# Reading a nanobody interface on a staphylococcal DUF3168 protein

The target, a DUF3168 domain-containing protein from Staphylococcus, possibly one domain of it: MSRHPLVRMYQLINSNDELVQLIKSKQKTKTDELPIFTFKIPETYQKTEYAPFIRLTVINLGNAVYRDNDSDHYLFSFAVETFAKSISEAYEISQKIISIFKTIDSKCFAQDLSEDEEFSLYNNMLSFRVLLNGKEQ

The starting nanobody: QVQLVESGGGLVQAGGSLRLSCAASRSGFSFVYMGWYRQAPGKQRELVADIFKEGVTNYADSVKGRFTIARDNAKNTAYLQMNSLKPEDTAVYYCNAVDRGRRGRELWGQGTQVTVSS

Predicted complex (target, then binder):
Amino acid sequence: MSRHPLVRMYQLINSNDELVQLIKSKQKTKTDELPIFTFKIPETYQKTEYAPFIRLTVINLGNAVYRDNDSDHYLFSFAVETFAKSISEAYEISQKIISIFKTIDSKCFAQDLSEDEEFSLYNNMLSFRVLLNGKEQ
Amino acid sequence: QVQLVESGGGLVQAGGSLRLSCAASRSGFSFVYMGWYRQAPGKQRELVADIFKEGVTNYADSVKGRFTIARDNAKNTAYLQMNSLKPEDTAVYYCNAVDRGRRGRELWGQGTQVTVSS
Repeated sequence: MSRHPLVRMYQLINSNDELVQLIKSKQKTKTDELPIFTFKIPETYQKTEYAPFIRLTVINLGNAVYRDNDSDHYLFSFAVETFAKSISEAYEISQKIISIFKTIDSKCFAQDLSEDEEFSLYNNMLSFRVLLNGKEQ
Repeated sequence: QVQLVESGGGLVQAGGSLRLSCAASRSGFSFVYMGWYRQAPGKQRELVADIFKEGVTNYADSVKGRFTIARDNAKNTAYLQMNSLKPEDTAVYYCNAVDRGRRGRELWGQGTQVTVSS
């Protein structure tokens, strides 16, 4: 069994210079660390002033679906949510995220927009699916 | 240069226990992920257990029910409690971490030997 694949997805978006610059250009409050999280957004960040911020979560991590030359292959589905102050900001960041995951043949199969009216934030949830080789890191 | 430092390895009889620890050689890290891996001679390195900052854990089938991973987020330290050890658990155990503050850069330790005798 290899390292949990959400780590690789996290690393891909964290290391992309264009996405990093895009996020920083939208931040009101600059931070040393990018506002990209796994599973939960810290309560201290759940405020409009810290938008935009991003959360990665797992939809499904399946068992091996087939073997090829001693390699197990796994189907992994994950979500990437962009929380932003406007629909256009959420979409702009989302389009960059989609392009990043295309580089590993991870297709976006859904986009779901929602609004938290209490905090005036939009959440654009992207759903991705990717076939992973258990030998690859 | 920053390294992860493993400790707690050693020689133990089958059925015994060991507790491994892993921490960065200096402060200033925020690890989104920490994991324990092991490699026996002539074998590929394999995941033993991992844990996200939020407490989400995974275990290799061969260690479920015997090993427990935990972390102290304030110290950025991971622990691997290894109970009911078997000779097949003999390996070098490596710590891995992914640093949120350095854009997801990963760190590895040099490893600690665990030897389980019959």

Residues are numbered sequentially along each chain, without an antibody numbering scheme. The site takes in the target's N-terminus (M1 to H4), a helical face including V7, Y10, Q11, N14, S15 and D17, a loop bearing D32, E33 and L34, and a strand running from I36 through T38 toward F39 and K40.

All structures and outcomes here are computed rather than measured, and real binding may differ. Every substitution is in the nanobody, and each trial is compared with the parent sequence, the best design up to that point.

## S30G, V56F and R100L

S30 in CDR1 grazes the target's E33, and V56 in CDR2 rests on its F39. R100 in CDR3 forms a salt bridge with target E33, lies against F37 and hydrogen-bonds to the backbone of L34 and I36. With these three substitutions, would the nanobody be predicted to hold on more firmly?

No, less firmly. F56 adds contact with target H4, but G30 has no steady partner and L100 makes only a backbone hydrogen bond to target Y10. Leucine's side chain cannot hydrogen-bond, so lost polar contacts are a plausible cost, though the trial does not isolate them.

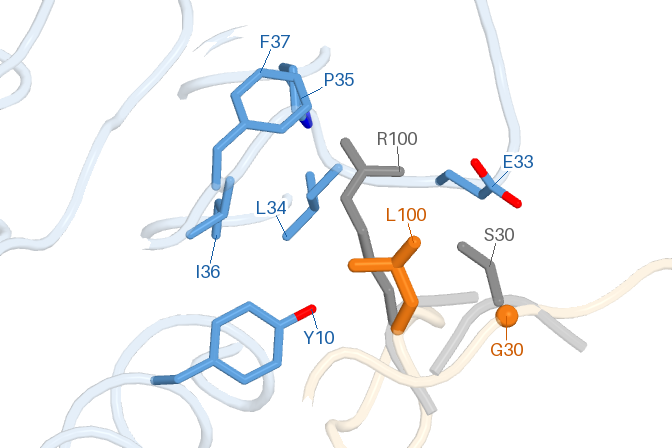
R100L and S30G near target Y10 and E33 to F37, with old side chains gray, new ones orange and target residues blue. In every panel, a dashed line is a polar contact in that particular model; the text follows the consensus of the predictions, so the two can differ.

## F52Y, V56Y and V98L

F52 in CDR2 sits among the target's H4, V7, T38 and F39, with V56 also on F39. V98 in CDR3 lies against target V7, Y10 and Q11. True or false: these substitutions weaken predicted binding.

True, and greatly: no reliable bound arrangement emerges, so there are no new contacts to read. Every replacement is larger, and crowding is one possible explanation.

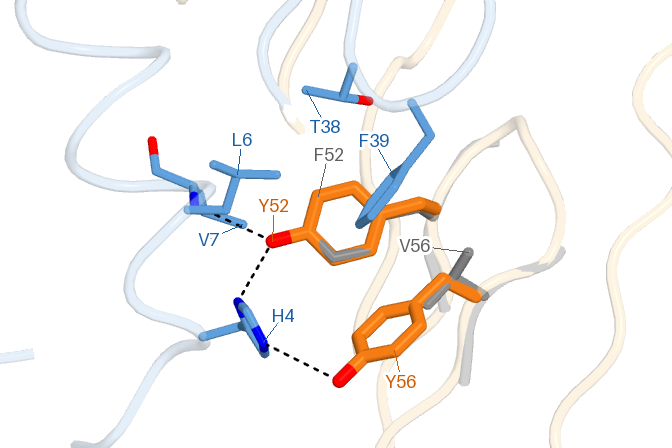
F52Y and V56Y beside target H4, V7, T38 and F39.

## V32P, Y59F and G104R

V32 in CDR1 touches the target's Y10 and T38, Y59 in CDR2 brushes its M1, and the backbone of G104 in CDR3 hydrogen-bonds to its Q11. True or false: this variant is no longer expected to bind as well as the parent sequence.

True; it fares far worse and cannot be placed with confidence. Proline may distort CDR1, or arginine may not fit where glycine brings the backbone close to the helix.

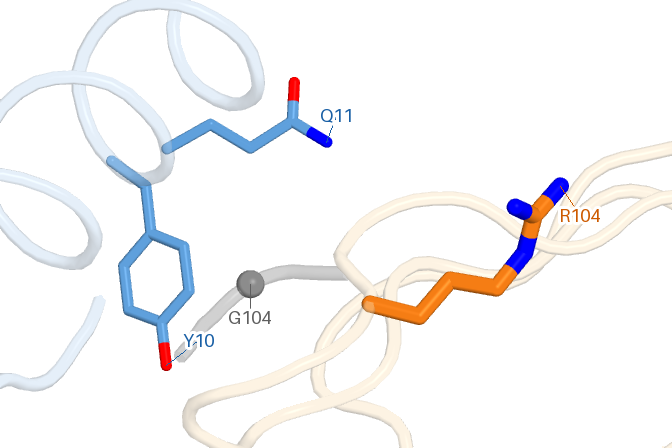
G104R near target Y10 and Q11, with the variant laid onto the earlier design's pose.

## Y33E and F52Y

The nanobody's Y33, in CDR1, lies against target R3 and V7, while F52 meets target H4, V7, T38 and F39. Would replacing both give a firmer predicted grip?

No, a far weaker one, with no dependable pose. Glutamate might pair with the target's arginine, but it gives up a broad ring surface. F52Y has now appeared in two large setbacks, which makes its added hydroxyl suspect without proving it responsible.

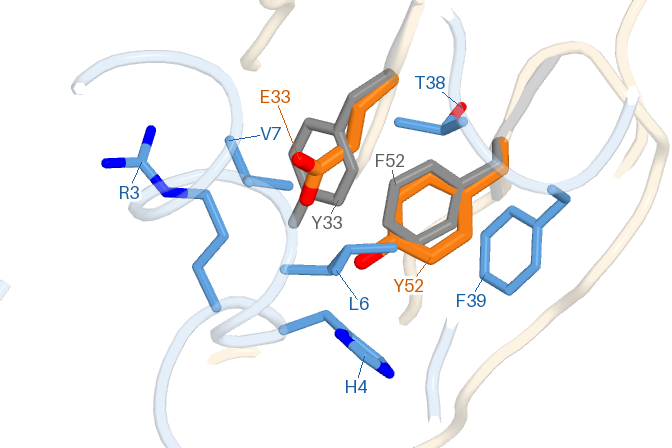
F52Y and Y33E near target R3, H4, V7 and F39, with the variant laid onto the earlier design's pose.

## G101R and R102S

In CDR3, G101 only skims the target's E33, and R102 has no steady partner. True or false: this pair makes the nanobody a weaker binder in the prediction.

False, it becomes stronger, and this is the new parent sequence. R101 lies along target E33 and forms a salt bridge, S102 stays out of contact, and the nanobody's R103 now reaches target L34. The pair effectively moves a positive charge to where it finds an acid, which probably explains the gain.

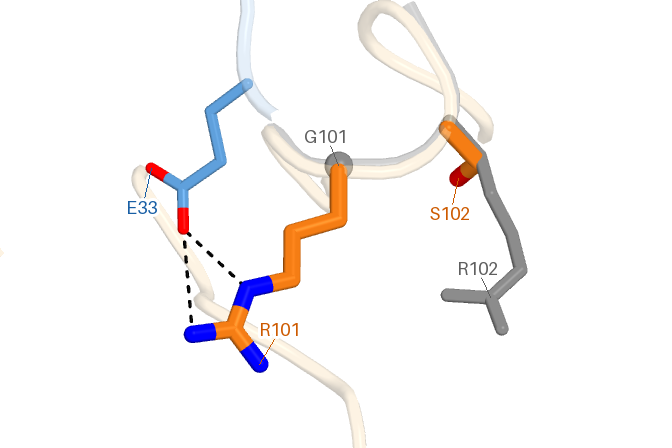
G101R and R102S beside target E33.

## V98F, R101E and R103M

V98 rests on the target's Y10 and Q11, and R101 pairs with its E33. R103 bridges to target D17, touches N14 and L34, and hydrogen-bonds to the backbone of N14 and S15. True or false: with these substitutions, modelled binding falls below that of the parent sequence.

True, far below, and no convincing complex forms. Neither replacement for arginine can make its salt bridge, and E101 would face a like charge. The bulk of F98 may add to the trouble.

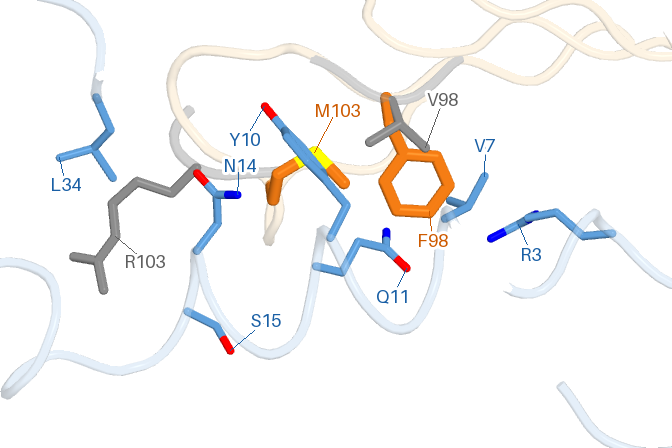
R103M and V98F near target Y10, Q11, N14 and S15, with the variant laid onto the earlier design's pose.

## F52I, R103Y and G104I

F52 nestles among target H4, V7, T38 and F39. R103 engages the target's N14, S15, D17 and L34, and the backbone of G104 bonds to its Q11. Would this trio be expected to hold the target more tightly?

No, far less tightly, and its position is uncertain. The variant loses a flat ring, a positive charge and a flexible glycine at once, and any of these could matter.

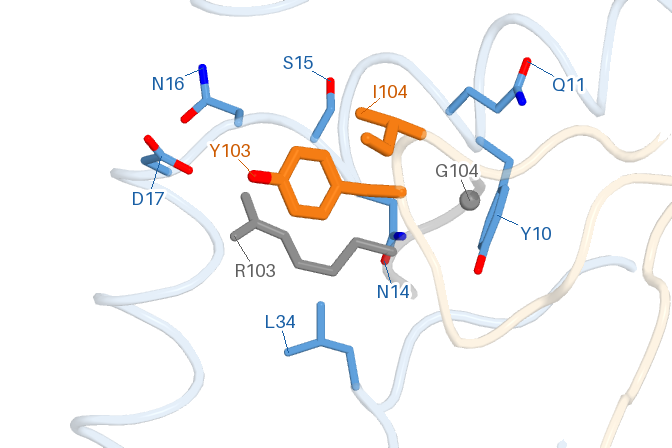
R103Y and G104I beside target Q11, N14, S15 and D17.

## Y33H and D50F

The nanobody's Y33 covers target R3 and V7, and D50 in CDR2 lightly touches target R3 and H4. True or false: these substitutions lower predicted affinity.

True, sharply, leaving no trustworthy pose. Histidine offers a smaller, more polar ring, while F50 swaps an acid near the target's arginine for a bulky group. Either could upset the fit.

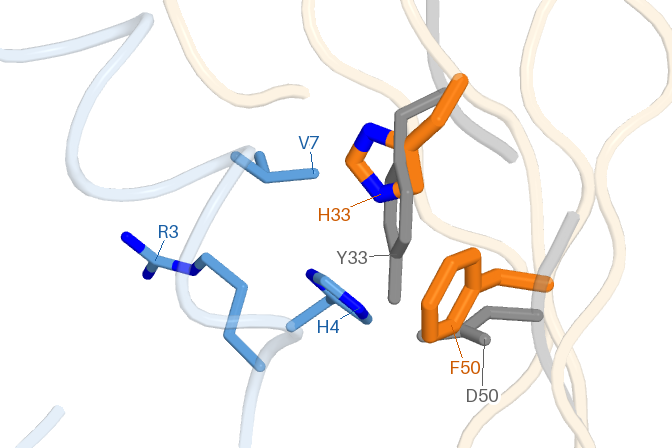
Y33H and D50F near target R3, H4 and V7.

## Y33T and V98M

Here the nanobody loses Y33, which meets target R3 and V7, and V98, which meets target Y10 and Q11. True or false: the result is no longer predicted to match the parent sequence.

True; it binds much less well in the prediction and finds no settled placement. Threonine may be too short and methionine too long. That reading fits the earlier trials at both positions, although neither is ever changed alone.

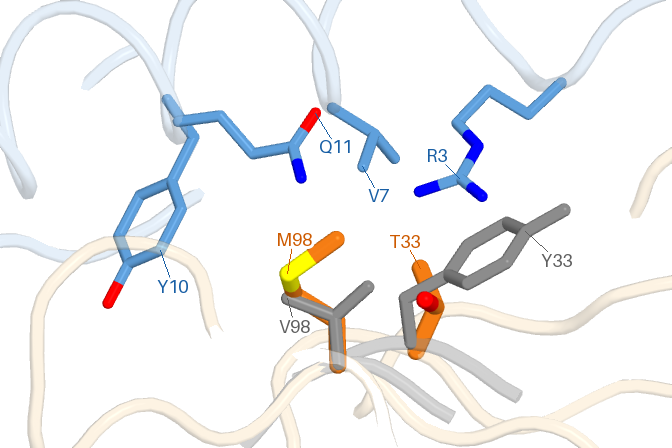
V98M and Y33T beside target R3, V7, Y10 and Q11.

## E54Q and N58F

In CDR2, E54 hydrogen-bonds to the target's T38 and lies against F39 and K40, while N58 brushes its M1 and H4. Would these substitutions tighten the modelled hold?

No, they loosen it. Q54 keeps the bond to target T38 and adds bonds to the backbone of T38 and K40, though it leaves F39. F58 settles against target H4 and F39. These contacts do not readily explain the decline, but losing a negative charge near the target's K40 may contribute.

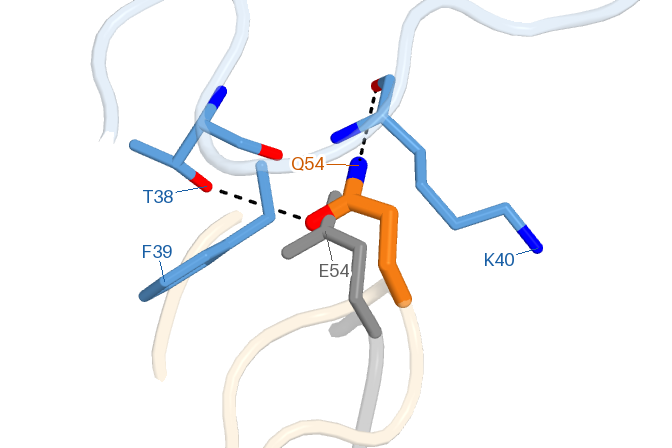
E54Q beside target T38, F39 and K40.

## N96I and G104E

In the parent sequence, N96 in CDR3 makes only glancing contact with target R3, and G104 bonds through its backbone to target Q11. True or false: this pair weakens the computed binding.

True, by a wide margin. I96 remains marginal, and framework Y37 gains a bond to the backbone of target R3. E104, however, loses the bond to target Q11 and merely grazes Q11 and S15, while neighbouring R103 lets go of the target's N14 and the S15 backbone. A side chain at 104 seems to push this stretch off the helix, consistent with the arginine and isoleucine trials.

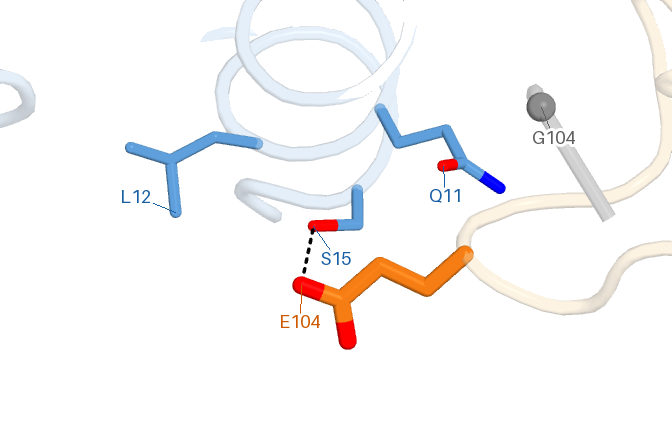
G104E near target Q11, L12 and S15, with the old nanobody laid onto the new pose.

## T57A, N58F and R100S

T57 in CDR2 has no steady partner, and N58 skims target M1 and H4. R100 bridges to target E33, touches F37 and bonds to the L34 backbone. True or false: this variant is expected to bind less well than the parent sequence.

False; it is predicted to bind better and becomes the parent sequence. A57 stays out of contact, F58 lies against target H4 and F39, and S100 and S30 both hydrogen-bond to target E33. A few contacts lapse, including that of V98 with target Y10.

With R101 already pairing with the target's E33, a second arginine may be dispensable. N58F has now appeared in both a decline and a gain, so its own contribution remains uncertain.

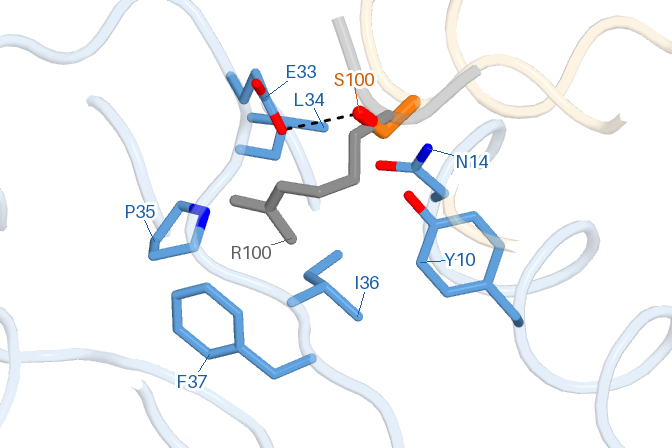
R100S among target Y10, N14 and E33 to F37.

## V56M and S100N

V56 rests on the target's F39, and S100 hydrogen-bonds to its E33. Would two longer side chains give a firmer predicted hold?

Yes, firmer, and both are carried forward. M56 stays on target F39. N100 hydrogen-bonds to target Y10 and the L34 backbone, lies against E33 and L34, and bonds through its own backbone to N14. V98 also regains target Y10. Asparagine appears well sized to link the target's helix and loop, although M56 may share the credit.

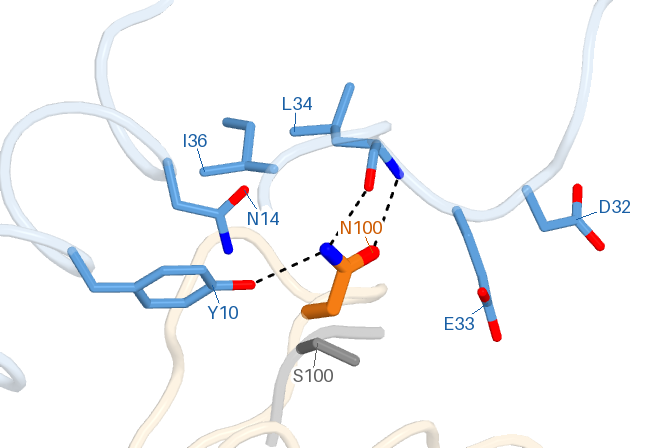
S100N among target Y10, N14, E33 and L34.

## S30D and R101L

S30 touches and hydrogen-bonds to the target's E33. R101 lies along target D32 and E33, forming a salt bridge with the latter. True or false: these substitutions reduce predicted affinity.

True, it drops. D30 hardly reaches target E33, and L101 keeps touching both acids without the salt bridge. N100 also loses its backbone bond to target N14. Adding a negative charge and removing a positive one probably both sit poorly with this acidic loop.

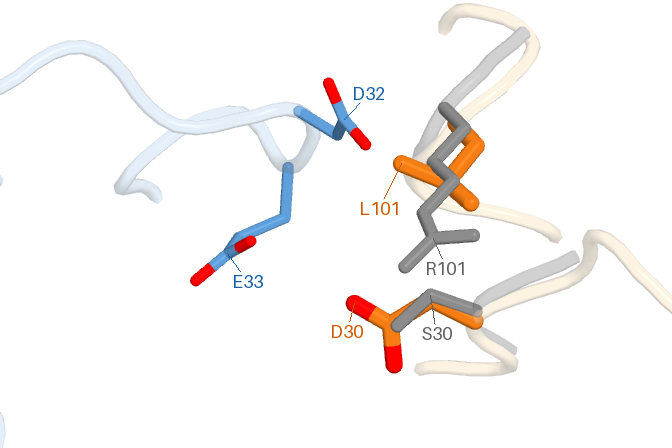
R101L and S30D beside target D32 and E33.

## N100R, R101Y and E106D

N100 links the target's Y10 and N14 with its E33 and L34, R101 pairs with target E33, and E106 in CDR3 pairs with target R3. True or false: this variant falls short of the parent sequence in predicted binding.

True, it falls short. R100 takes over the salt bridge to target E33 but lacks asparagine's bonds to Y10 and N14. Y101 simply rests on target E33, and S30 loses contact with it. D106 keeps the bridge to target R3 and adds a hydrogen bond to Q11. Arginine at 100 apparently cannot replace the asparagine and arginine pair, though the substitutions are not separated.

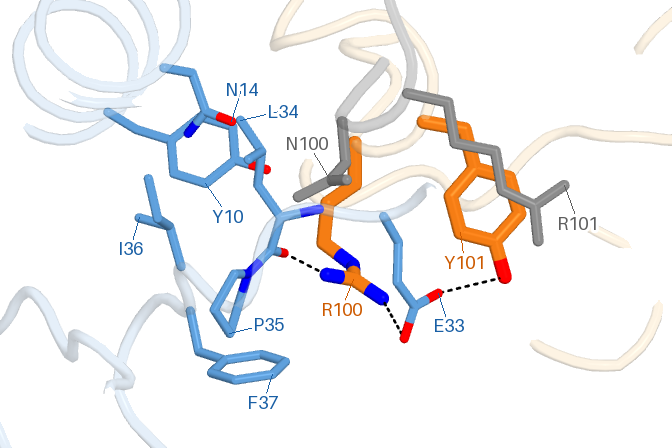
N100R and R101Y near target Y10, N14, E33 and L34.

## What this target wants from a binder

The best design overall: QVQLVESGGGLVQAGGSLRLSCAASRSGFSFVYMGWYRQAPGKQRELVADIFKEGMAFYADSVKGRFTIARDNAKNTAYLQMNSLKPEDTAVYYCNAVDNRSRGRELWGQGTQVTVSS

It carries V56M, T57A, N58F, R100N, G101R and R102S. Its predicted binding is far better than that of the starting nanobody, and its interface is modelled with confidence.

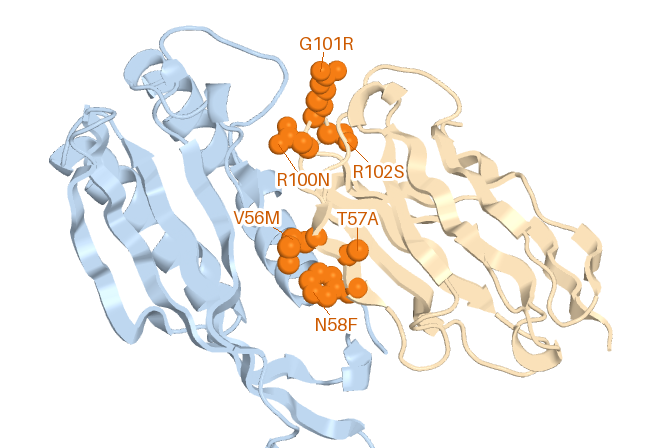
The whole final complex, with the target pale blue, the nanobody pale orange and side chains that differ from the start as orange spheres.

The predictions favor a close-fitting, largely hydrophobic core: nanobody Y33 against target R3 and V7, F52 among H4, V7, T38 and F39, and compact V32 and V98 at the target's Y10. The nanobody's M56 and F58 add nonpolar surface around target F39.

Around that core, they favor complementary charges: nanobody R101 for target E33, R103 for D17 (despite the like charge of nearby K24), an acid at 106 for R3, and E54 beside T38 and K40. Neutral hydrogen-bonding side chains suit positions 30 and 100, with serine reaching target E33 and asparagine joining the target's helix to its loop. Glycine at 104 lets the backbone approach target Q11.

They disfavor replacing the nanobody's Y33 or F52, enlarging V98, adding a side chain at 104, removing the arginines at 101 and 103, or placing acids near the target's D32 and E33. Since every trial changes several residues, these preferences are inferences from combinations.